# Minibinder variants against a DUF1572 domain-containing protein

Target, a DUF1572 domain-containing protein: MDIGKGYLECAIQNFKAMQKQGDQTLSQLSYEQISWKPHEEANSIAIIIKHLHGNMRSRWTDFLTTDGEKLERNRDGEFEGGYASKAEALIAWKVGWEYVFQALQLLTPQDLLKVVHIRGEAHSVMQAIERQIVHYSSHIGQVIYVGKLLKEKEWECLSIPKKQPNRYLQK

Starting binder: MKLSEKEVAEKFKELAKKARKKAREGDEEAVRRIFDEIAEILEDNPEYYKKFMVRLNKKGEPVAVVEQNGEIVAYIDEEDEN

Computed backbone of the complex, before any changes:
């Protein structure tokens, strides 16, 4: 197995692991929880999904032949609003990852040193892949962290009976 | 599982339609399973990565499409495109 093939397999495995971690986190959360914002300046999980979908569509469509920042991309809109339901957010999440894997599946080891551009800045294909691994990994970490925080908050609310606080404290 | 081109097109049409229905019903687990099946079909039939996809229409709903050179050239199961 040559190093180029080994690299592509590793990159694909990393993206699959990120998707799996996000899937596992999202499966545990309600629509209200993915829509929750920690504060005014922080993104909800739903907004992170919207941003990821827009980024994935932009970076990975026609990956080898067009700039990674598409002119039709509405980046500001990726950070606004949300989804009408959790099912719609999950669809956008899955479709976003389709862009990623569709592009990666078509690559060969010989493509890794070809040049692509992101907002006019030259990258090797390998550099462009690494850029997105770093970027998506940061967002997956945010999704996981917020999800864990929400699960603890909800668990605590469910575990303290409203009518019997003294009985709880007697433990 | 290996599928013919016609079988993949019909399967994606069925799955996209089902995904729209299950999403409107709020059945999140059904939506998840549908997209897992789409991914499995593409993994088992990689020759169709450039041709058959599930994308979002203007309303943000999943639709089965035919793509050529990264552009949608047809909607397989969409009547209300206009």
């Amino acid at each position: 197995m040559d190093i180029g093939k080994g690299y592509l397999e590793c990159a694909i495995q990393n993206f699959k692991a990120m998707q799996k971690q996000g899937d596992q986190t999202l499966s545990q959360l309600s629509y209200e929880q993915i829509s929750w914002k920690p504060h005014e300046e922080a993104n909800s999980i739903a907004i992170i999904i919207k941003h990821l979908h827009g980024n994935m569509r932009s970076r990975w469509t026609d990956f080898l032949t067009t700039d990674g920042e598409k002119l039709e991309r509405n980046r500001d809109g990726e950070f606004e609003g949300g989804y009408a339901s959790k099912a719609e957010a999950l669809i956008a999440w899955k479709v976003g990852w389709e862009y990623v894997f569709q592009a990666l599946q078509l690559l060969t080891p010989q493509d890794l040193l070809k040049v692509v551009h992101i907002r006019g800045e030259a990258h090797s294909v390998m550099q462009a892949i690494e850029r997105q691994i770093v970027h998506y990994s940061s967002h997956i970490g945010q999704v996981i962290y917020v999800g864990k925080l929400l699960k603890e908050k909800e668990w605590e609310c469910l575990s303290i009976p409203k009518k019997q606080p003294n009985r709880y404290l007697q433990k | 599982m290996k599928l013919s081109e016609k079988e993949v097109a019909e399967k994606f049409k069925e799955l996209a339609k089902k995904a729209r229905k299950k999403a409107r019903e709020g059945d999140e687990e059904a939506v998840r399973r549908i997209f897992d099946e789409i991914a499995e079909i593409l993994e088992d039939n990689p020759e169709y990565y450039k041709k058959f996809m599930v994308r979002l229409n203007k309303k943000g709903e999943p639709v089965a499409v035919v793509e050529q050179n990264g552009e949608i050239v047809a909607y397989i199961d969409e009547e209300d495109e206009n």

All structures and binding outcomes here are computed predictions, with no measurements behind them.

## Design 1: F35->G + E67->V

Binder F35, in helix 2, rests against target I91, K94 and V95, while E67, in strand 2, grazes target Q102. The predicted consequence of the edits is weakened binding, so the starting binder remains the working design. The variant has no reliable placement. Losing the ring's hydrophobic contact is a likely cause, though neither edit is tested alone.

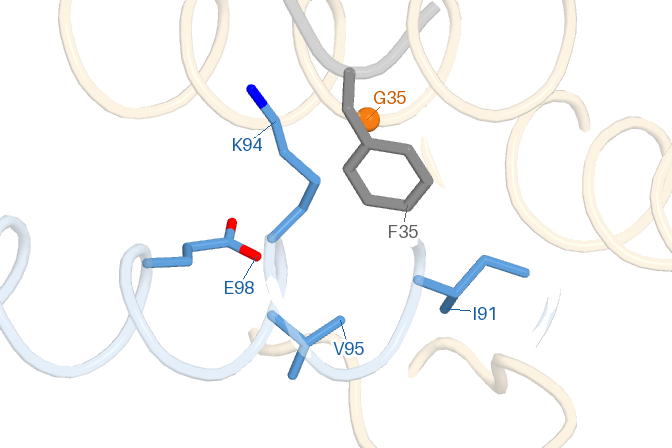
F35->G beside target I91, K94, V95 and E98, with the old side chain gray, the new residue orange and target residues blue. The close-ups each come from a single predicted structure, whose polar contacts are dashed; the text goes by what most predictions agree on, which may be fewer bonds.

## Design 2: R32->F

Binder R32, in helix 2, touches target S27 and lies near the like charge of target K94. The variant is predicted to be a weaker binder than the working design and is dropped. Its position on the target is uncertain, and the contacts do not explain why removing a possible repulsion hurts.

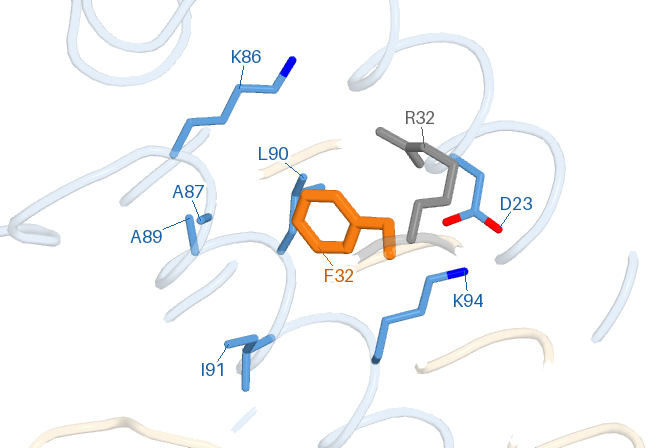
R32->F overlaid on the earlier pose, near target D23, L90 and K94.

## Design 3: L56->Y + E67->G

Binder L56, in strand 1, sits against target H53, A92 and V95; E67 only brushes target Q102. The pair is computed to be unfavorable and is not kept. No dependable complex emerges. Tyrosine may be too bulky here, or glycine may loosen strand 2.

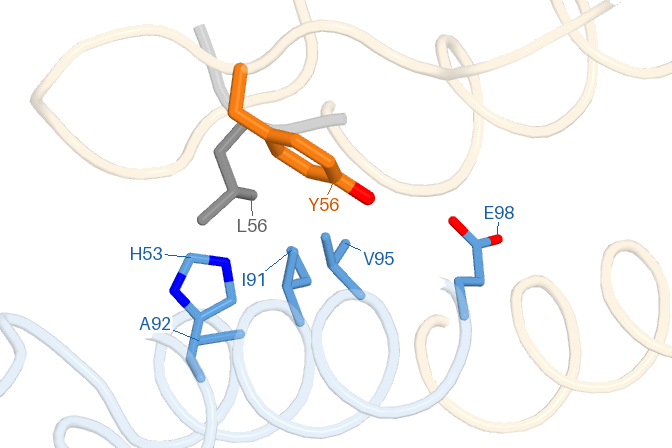
L56->Y overlaid on the earlier pose, near target H53, A92 and V95.

## Design 4: L56->T

A smaller, polar threonine replaces the same leucine beside target H53, A92 and V95. The modelled consequence is roughly preserved binding, and the working design keeps L56. T56 retains only the V95 contact, while target L90 now meets binder V31 instead of E28. Leucine's wider reach appears dispensable.

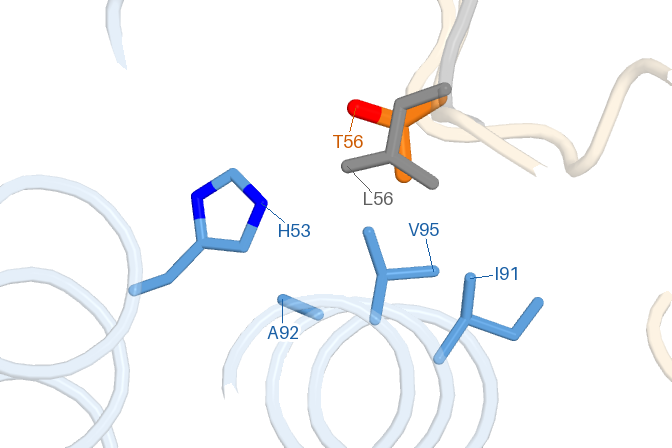
L56->T with target H53, I91, A92 and V95.

## Design 5: L42->E

Binder L42, in helix 2, makes marginal contact with target E98. The variant is about the same as the working design in predicted binding and is not adopted. E42 brings a negative charge near E98 at little apparent cost, perhaps because a side chain at the rim can turn toward solvent.

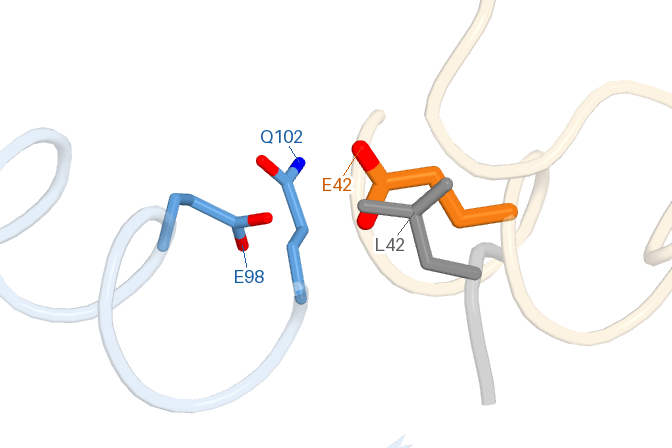
L42->E with target E98 and Q102.

## Design 6: V31->A + L42->A

Two binder side chains in helix 2 are shortened: V31, which leans on target I91, and L42, which skims target E98. The edits are predicted to be unfavorable and are discarded. The binder cannot be placed with confidence, plausibly because I91 loses hydrophobic cover, although L42->A may contribute.

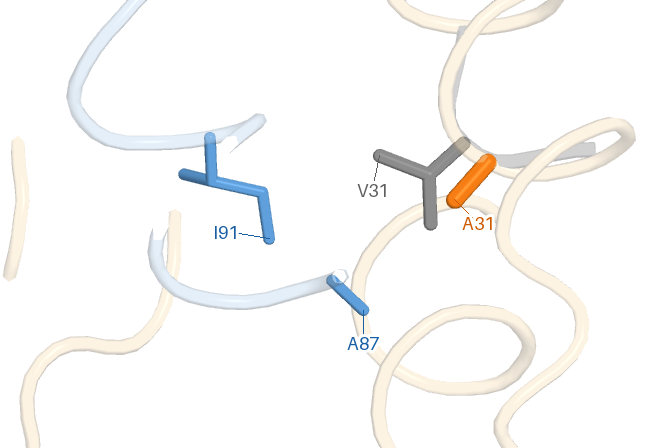
V31->A overlaid on the earlier pose, near target A87 and I91.

## Design 7: Y49->W + N69->A

Both edits fall in binder loops. Y49 contacts target Q102 and Q105, with a backbone hydrogen bond to Q102, and N69 just reaches target D62. The computed consequence is weakened binding, so the working design stands. The binding mode is unresolved; the larger indole may fit poorly against the glutamines.

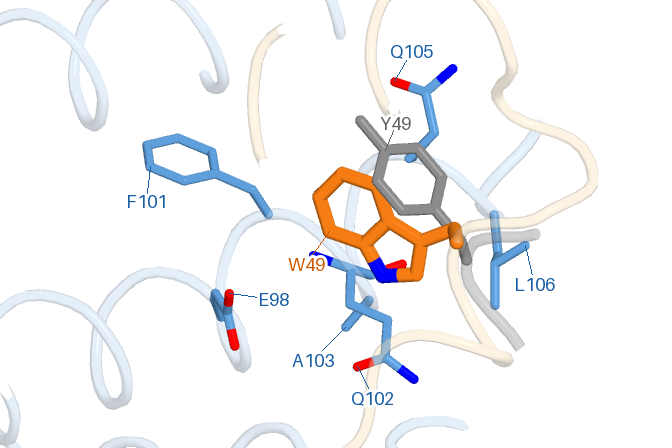
Y49->W overlaid on the earlier pose, near target F101, Q102 and Q105.

## Design 8: Y49->L + L56->K

Binder Y49 lies against target Q102 and Q105, and L56 against target H53, A92 and V95. The variant is expected to bind more weakly than the working design and is set aside. No trustworthy pose results. A charge on a largely nonpolar patch could be responsible, as could the lost aromatic ring.

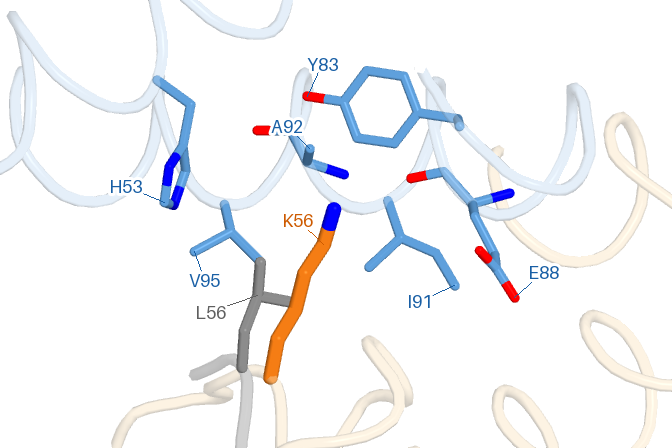
L56->K overlaid on the earlier pose, near target H53, A92 and V95.

## Design 9: V31->I

Binder V31, which contacts target I91, gains one carbon. The edit is predicted to be strongly favorable, and this variant becomes the working design. I31 keeps I91 and also reaches target A87 and L90. The longer branch probably fills space between these nonpolar residues on neighboring helical turns.

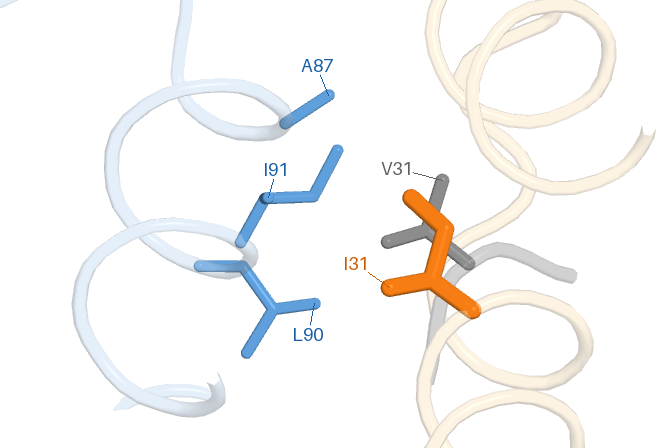
V31->I with target A87, L90 and I91.

## Design 10: P62->M

Binder P62 meets target I91 from a loop. The predicted consequence of methionine is greatly weakened binding, so proline stays. The variant has no well-defined pose. Proline's compact, rigid ring may hold the loop against I91 in a way a flexible chain cannot.

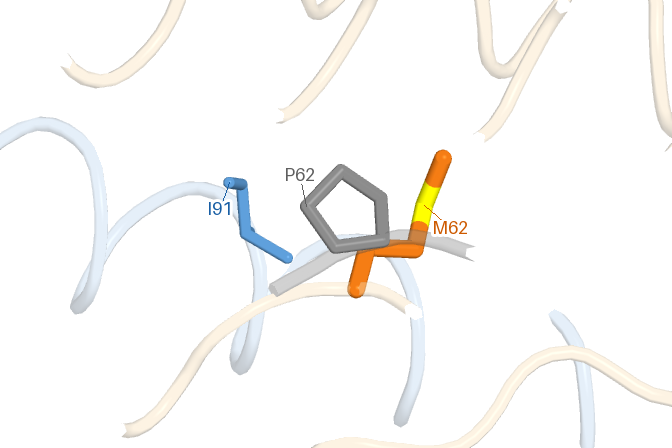
P62->M with target I91.

## Design 11: K50->V + L56->F

Binder K50, in a loop, touches target L106, while L56 contacts target H53, A92 and V95. The variant is modelled as a far weaker binder than the working design and is dropped. Its placement is unreliable. Crowding at position 56 would agree with design 3, but the loss of lysine may also matter.

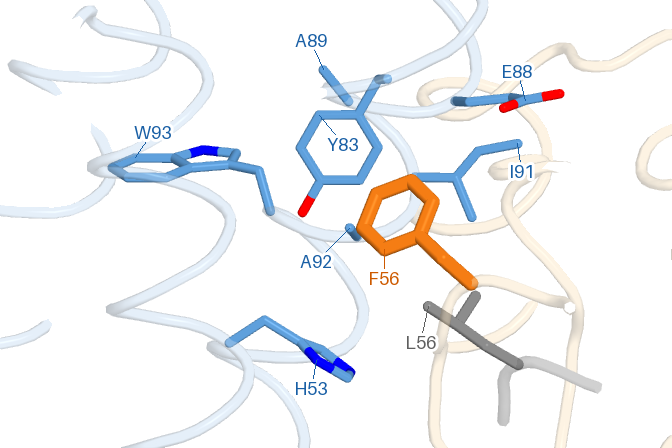
L56->F overlaid on the earlier pose, near target H53, Y83, I91 and A92.

## Design 12: A23->I + N69->Y

Binder A23, in helix 1, grazes target A87 and I91, and loop residue N69 grazes target D62. Enlarging both is computed to be strongly unfavorable, and neither edit is kept. No clear binding mode remains. One or both sites may lack room, but the contacts do not settle this.

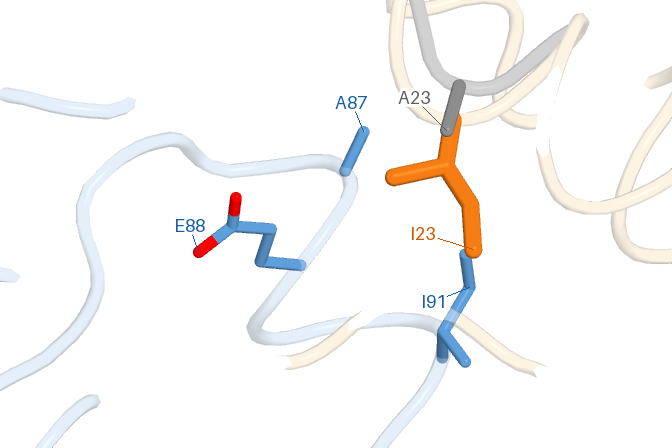
A23->I overlaid on the earlier pose, near target A87, E88 and I91.

## Design 13: R32->Y + L42->N

In the working design, R32 only brushes target K94 and L42 has no consistent partner. The predicted consequence of the edits is strengthened binding, and both are carried forward. Y32 lies against target D23 and L90 and hydrogen-bonds to the D23 backbone, while N42 hydrogen-bonds to target E98. Binder D36 also gains a salt bridge to target K94, and binder P46 a contact with target Q105. Either edit could account for the gain.

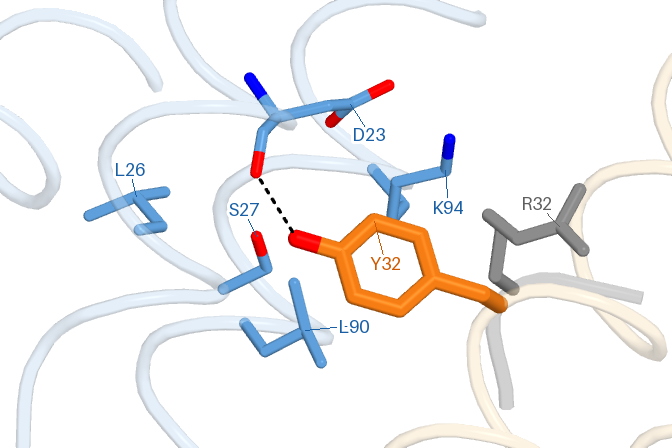
R32->Y with target D23, S27, L90 and K94.

## Design 14: F35->Y + N42->L

Binder F35, against target I91, K94 and V95, acquires a hydroxyl, and N42, hydrogen-bonded to target E98, reverts to leucine. The variant is predicted to bind far more weakly than the working design and is discarded. It cannot be reliably positioned. A buried hydroxyl, the missing hydrogen bond or both may be responsible.

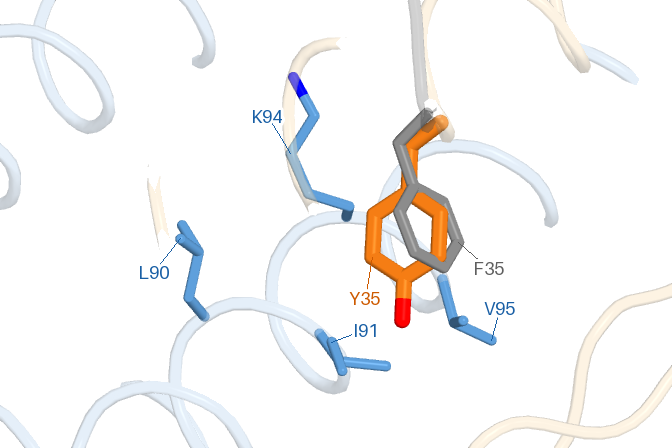
F35->Y overlaid on the earlier pose, near target I91, K94 and V95.

## Design 15: E28->K + E43->K

In binder helix 2, E28 forms a salt bridge with target K86 and touches target L90. E43 pairs with target K16 and makes a backbone hydrogen bond to target Q105. Reversing both charges is computed to be strongly unfavorable, so the glutamates stay. No convincing complex forms, plausibly because attraction to the target lysines becomes repulsion.

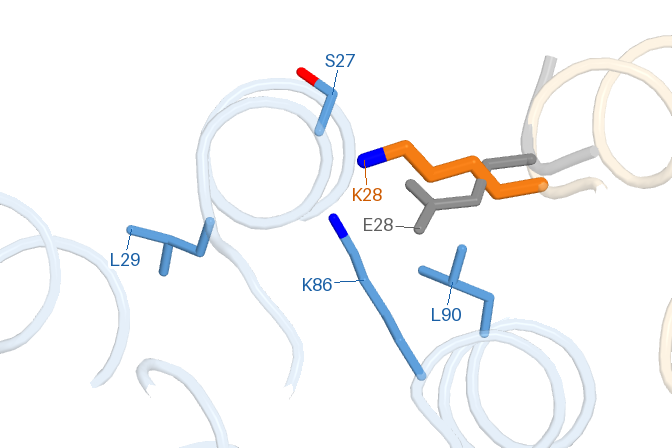
E28->K with target S27, L29, K86 and L90.

## Design 16: F35->E + G70->H

Binder F35 covers target I91, K94 and V95, while loop residue G70 skims target T61 and D62. The expected consequence of the edits is greatly weakened binding, and the working design stands. The pose is undetermined. Glutamate probably suits this hydrophobic surface poorly despite nearby K94, though histidine may also disturb the loop.

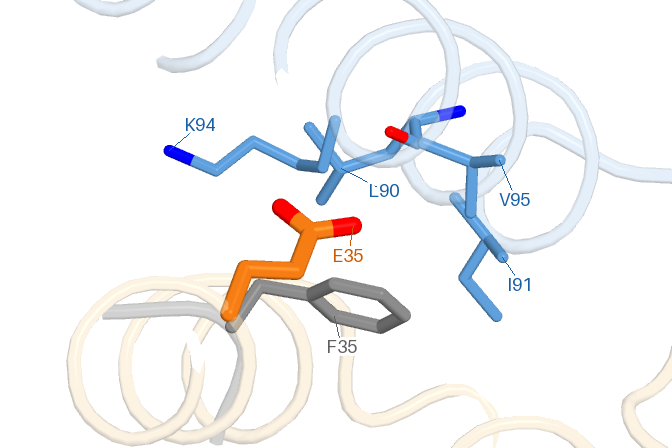
F35->E overlaid on the earlier pose, near target I91, K94 and V95.

## Design 17: A19->L + Y32->F

Binder A19, in helix 1, scarcely reaches target I91. Y32 contacts target D23 and L90 and hydrogen-bonds to the D23 backbone. The variant is predicted to be a stronger binder than the working design and replaces it.

L19 now rests on I91, and F32 contacts target D23, S27, L90 and K94. The tyrosine hydrogen bond disappears, as do the contacts that binder D36, N42 and P46 gain in design 13. Added nonpolar burial may outweigh these losses. Since F32 fares worse than arginine in design 2, its value may depend on its neighbors, or L19 may supply the gain.

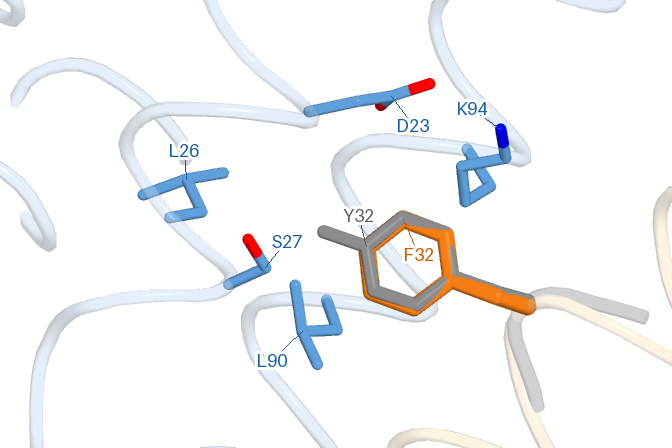
Y32->F with target D23, S27, L90 and K94.

## Design 18: A39->E + M53->A

Binder A39, in helix 2, has no persistent target contact, and M53, in strand 1, leans on target Q102. The pair is predicted to be favorable and enters the working design.

E39 also lacks a steady partner and A53 only grazes target Y99 and Q102, but the binder shifts. Its K50 gains a salt bridge to target E98 and a contact with target F101. Binder Y49 trades packing against target Q102 for a backbone hydrogen bond to target Q105, and binder R55 loses its packing against Y99 and its hydrogen bond to Q102. The smaller residue at 53 may permit this movement, although the edits are not separated.

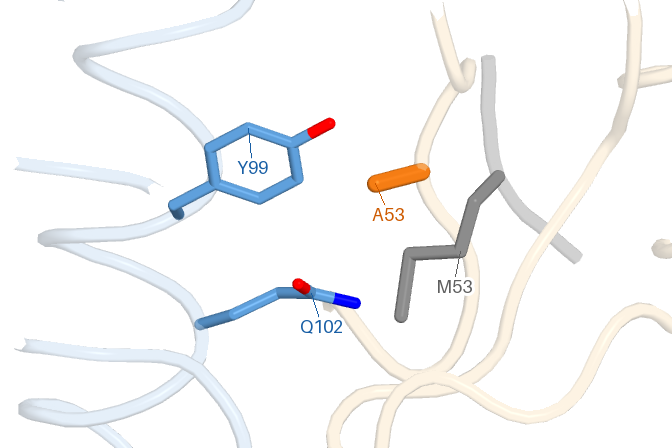
M53->A with target Y99 and Q102.

## Final design: A19->L + V31->I + R32->F + A39->E + L42->N + M53->A

Design 18 is the best overall, with a confidently modelled interface and far stronger predicted binding than the start.

Final binder: MKLSEKEVAEKFKELAKKLRKKAREGDEEAIFRIFDEIEEINEDNPEYYKKFAVRLNKKGEPVAVVEQNGEIVAYIDEEDEN

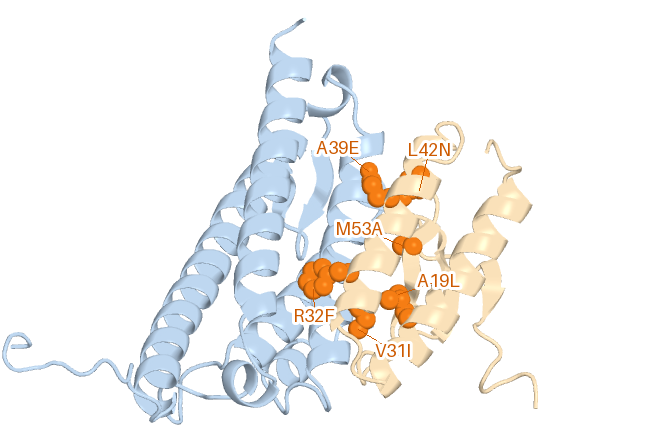
The final complex, with the target pale blue, the binder pale orange and side chains that differ from the start as orange spheres.

## What the predictions favor

The predictions favor close hydrophobic cover of the target helix bearing A87, L90, I91 and V95. Binder L19, I31, F35, L56 and P62 supply it, with isoleucine at 31 the only gain traced to a single edit. Binder position 56 accepts leucine or threonine, and an aromatic at 32, facing target D23 and L90, is favored only alongside other edits.

Around this core, the favored design matches charges, pairing binder E28 with target K86 and binder K50 with target E98. The backbone of binder loop 49–51 hydrogen-bonds to target Q102 and Q105, with a small residue nearby at binder position 53.

The predictions disfavor methionine at binder position 62. On the less direct evidence of paired edits, they also argue against replacing F35 or Y49, shrinking residue 31, placing an aromatic or lysine at 56, enlarging 23 and 69, and making 28 and 43 positive.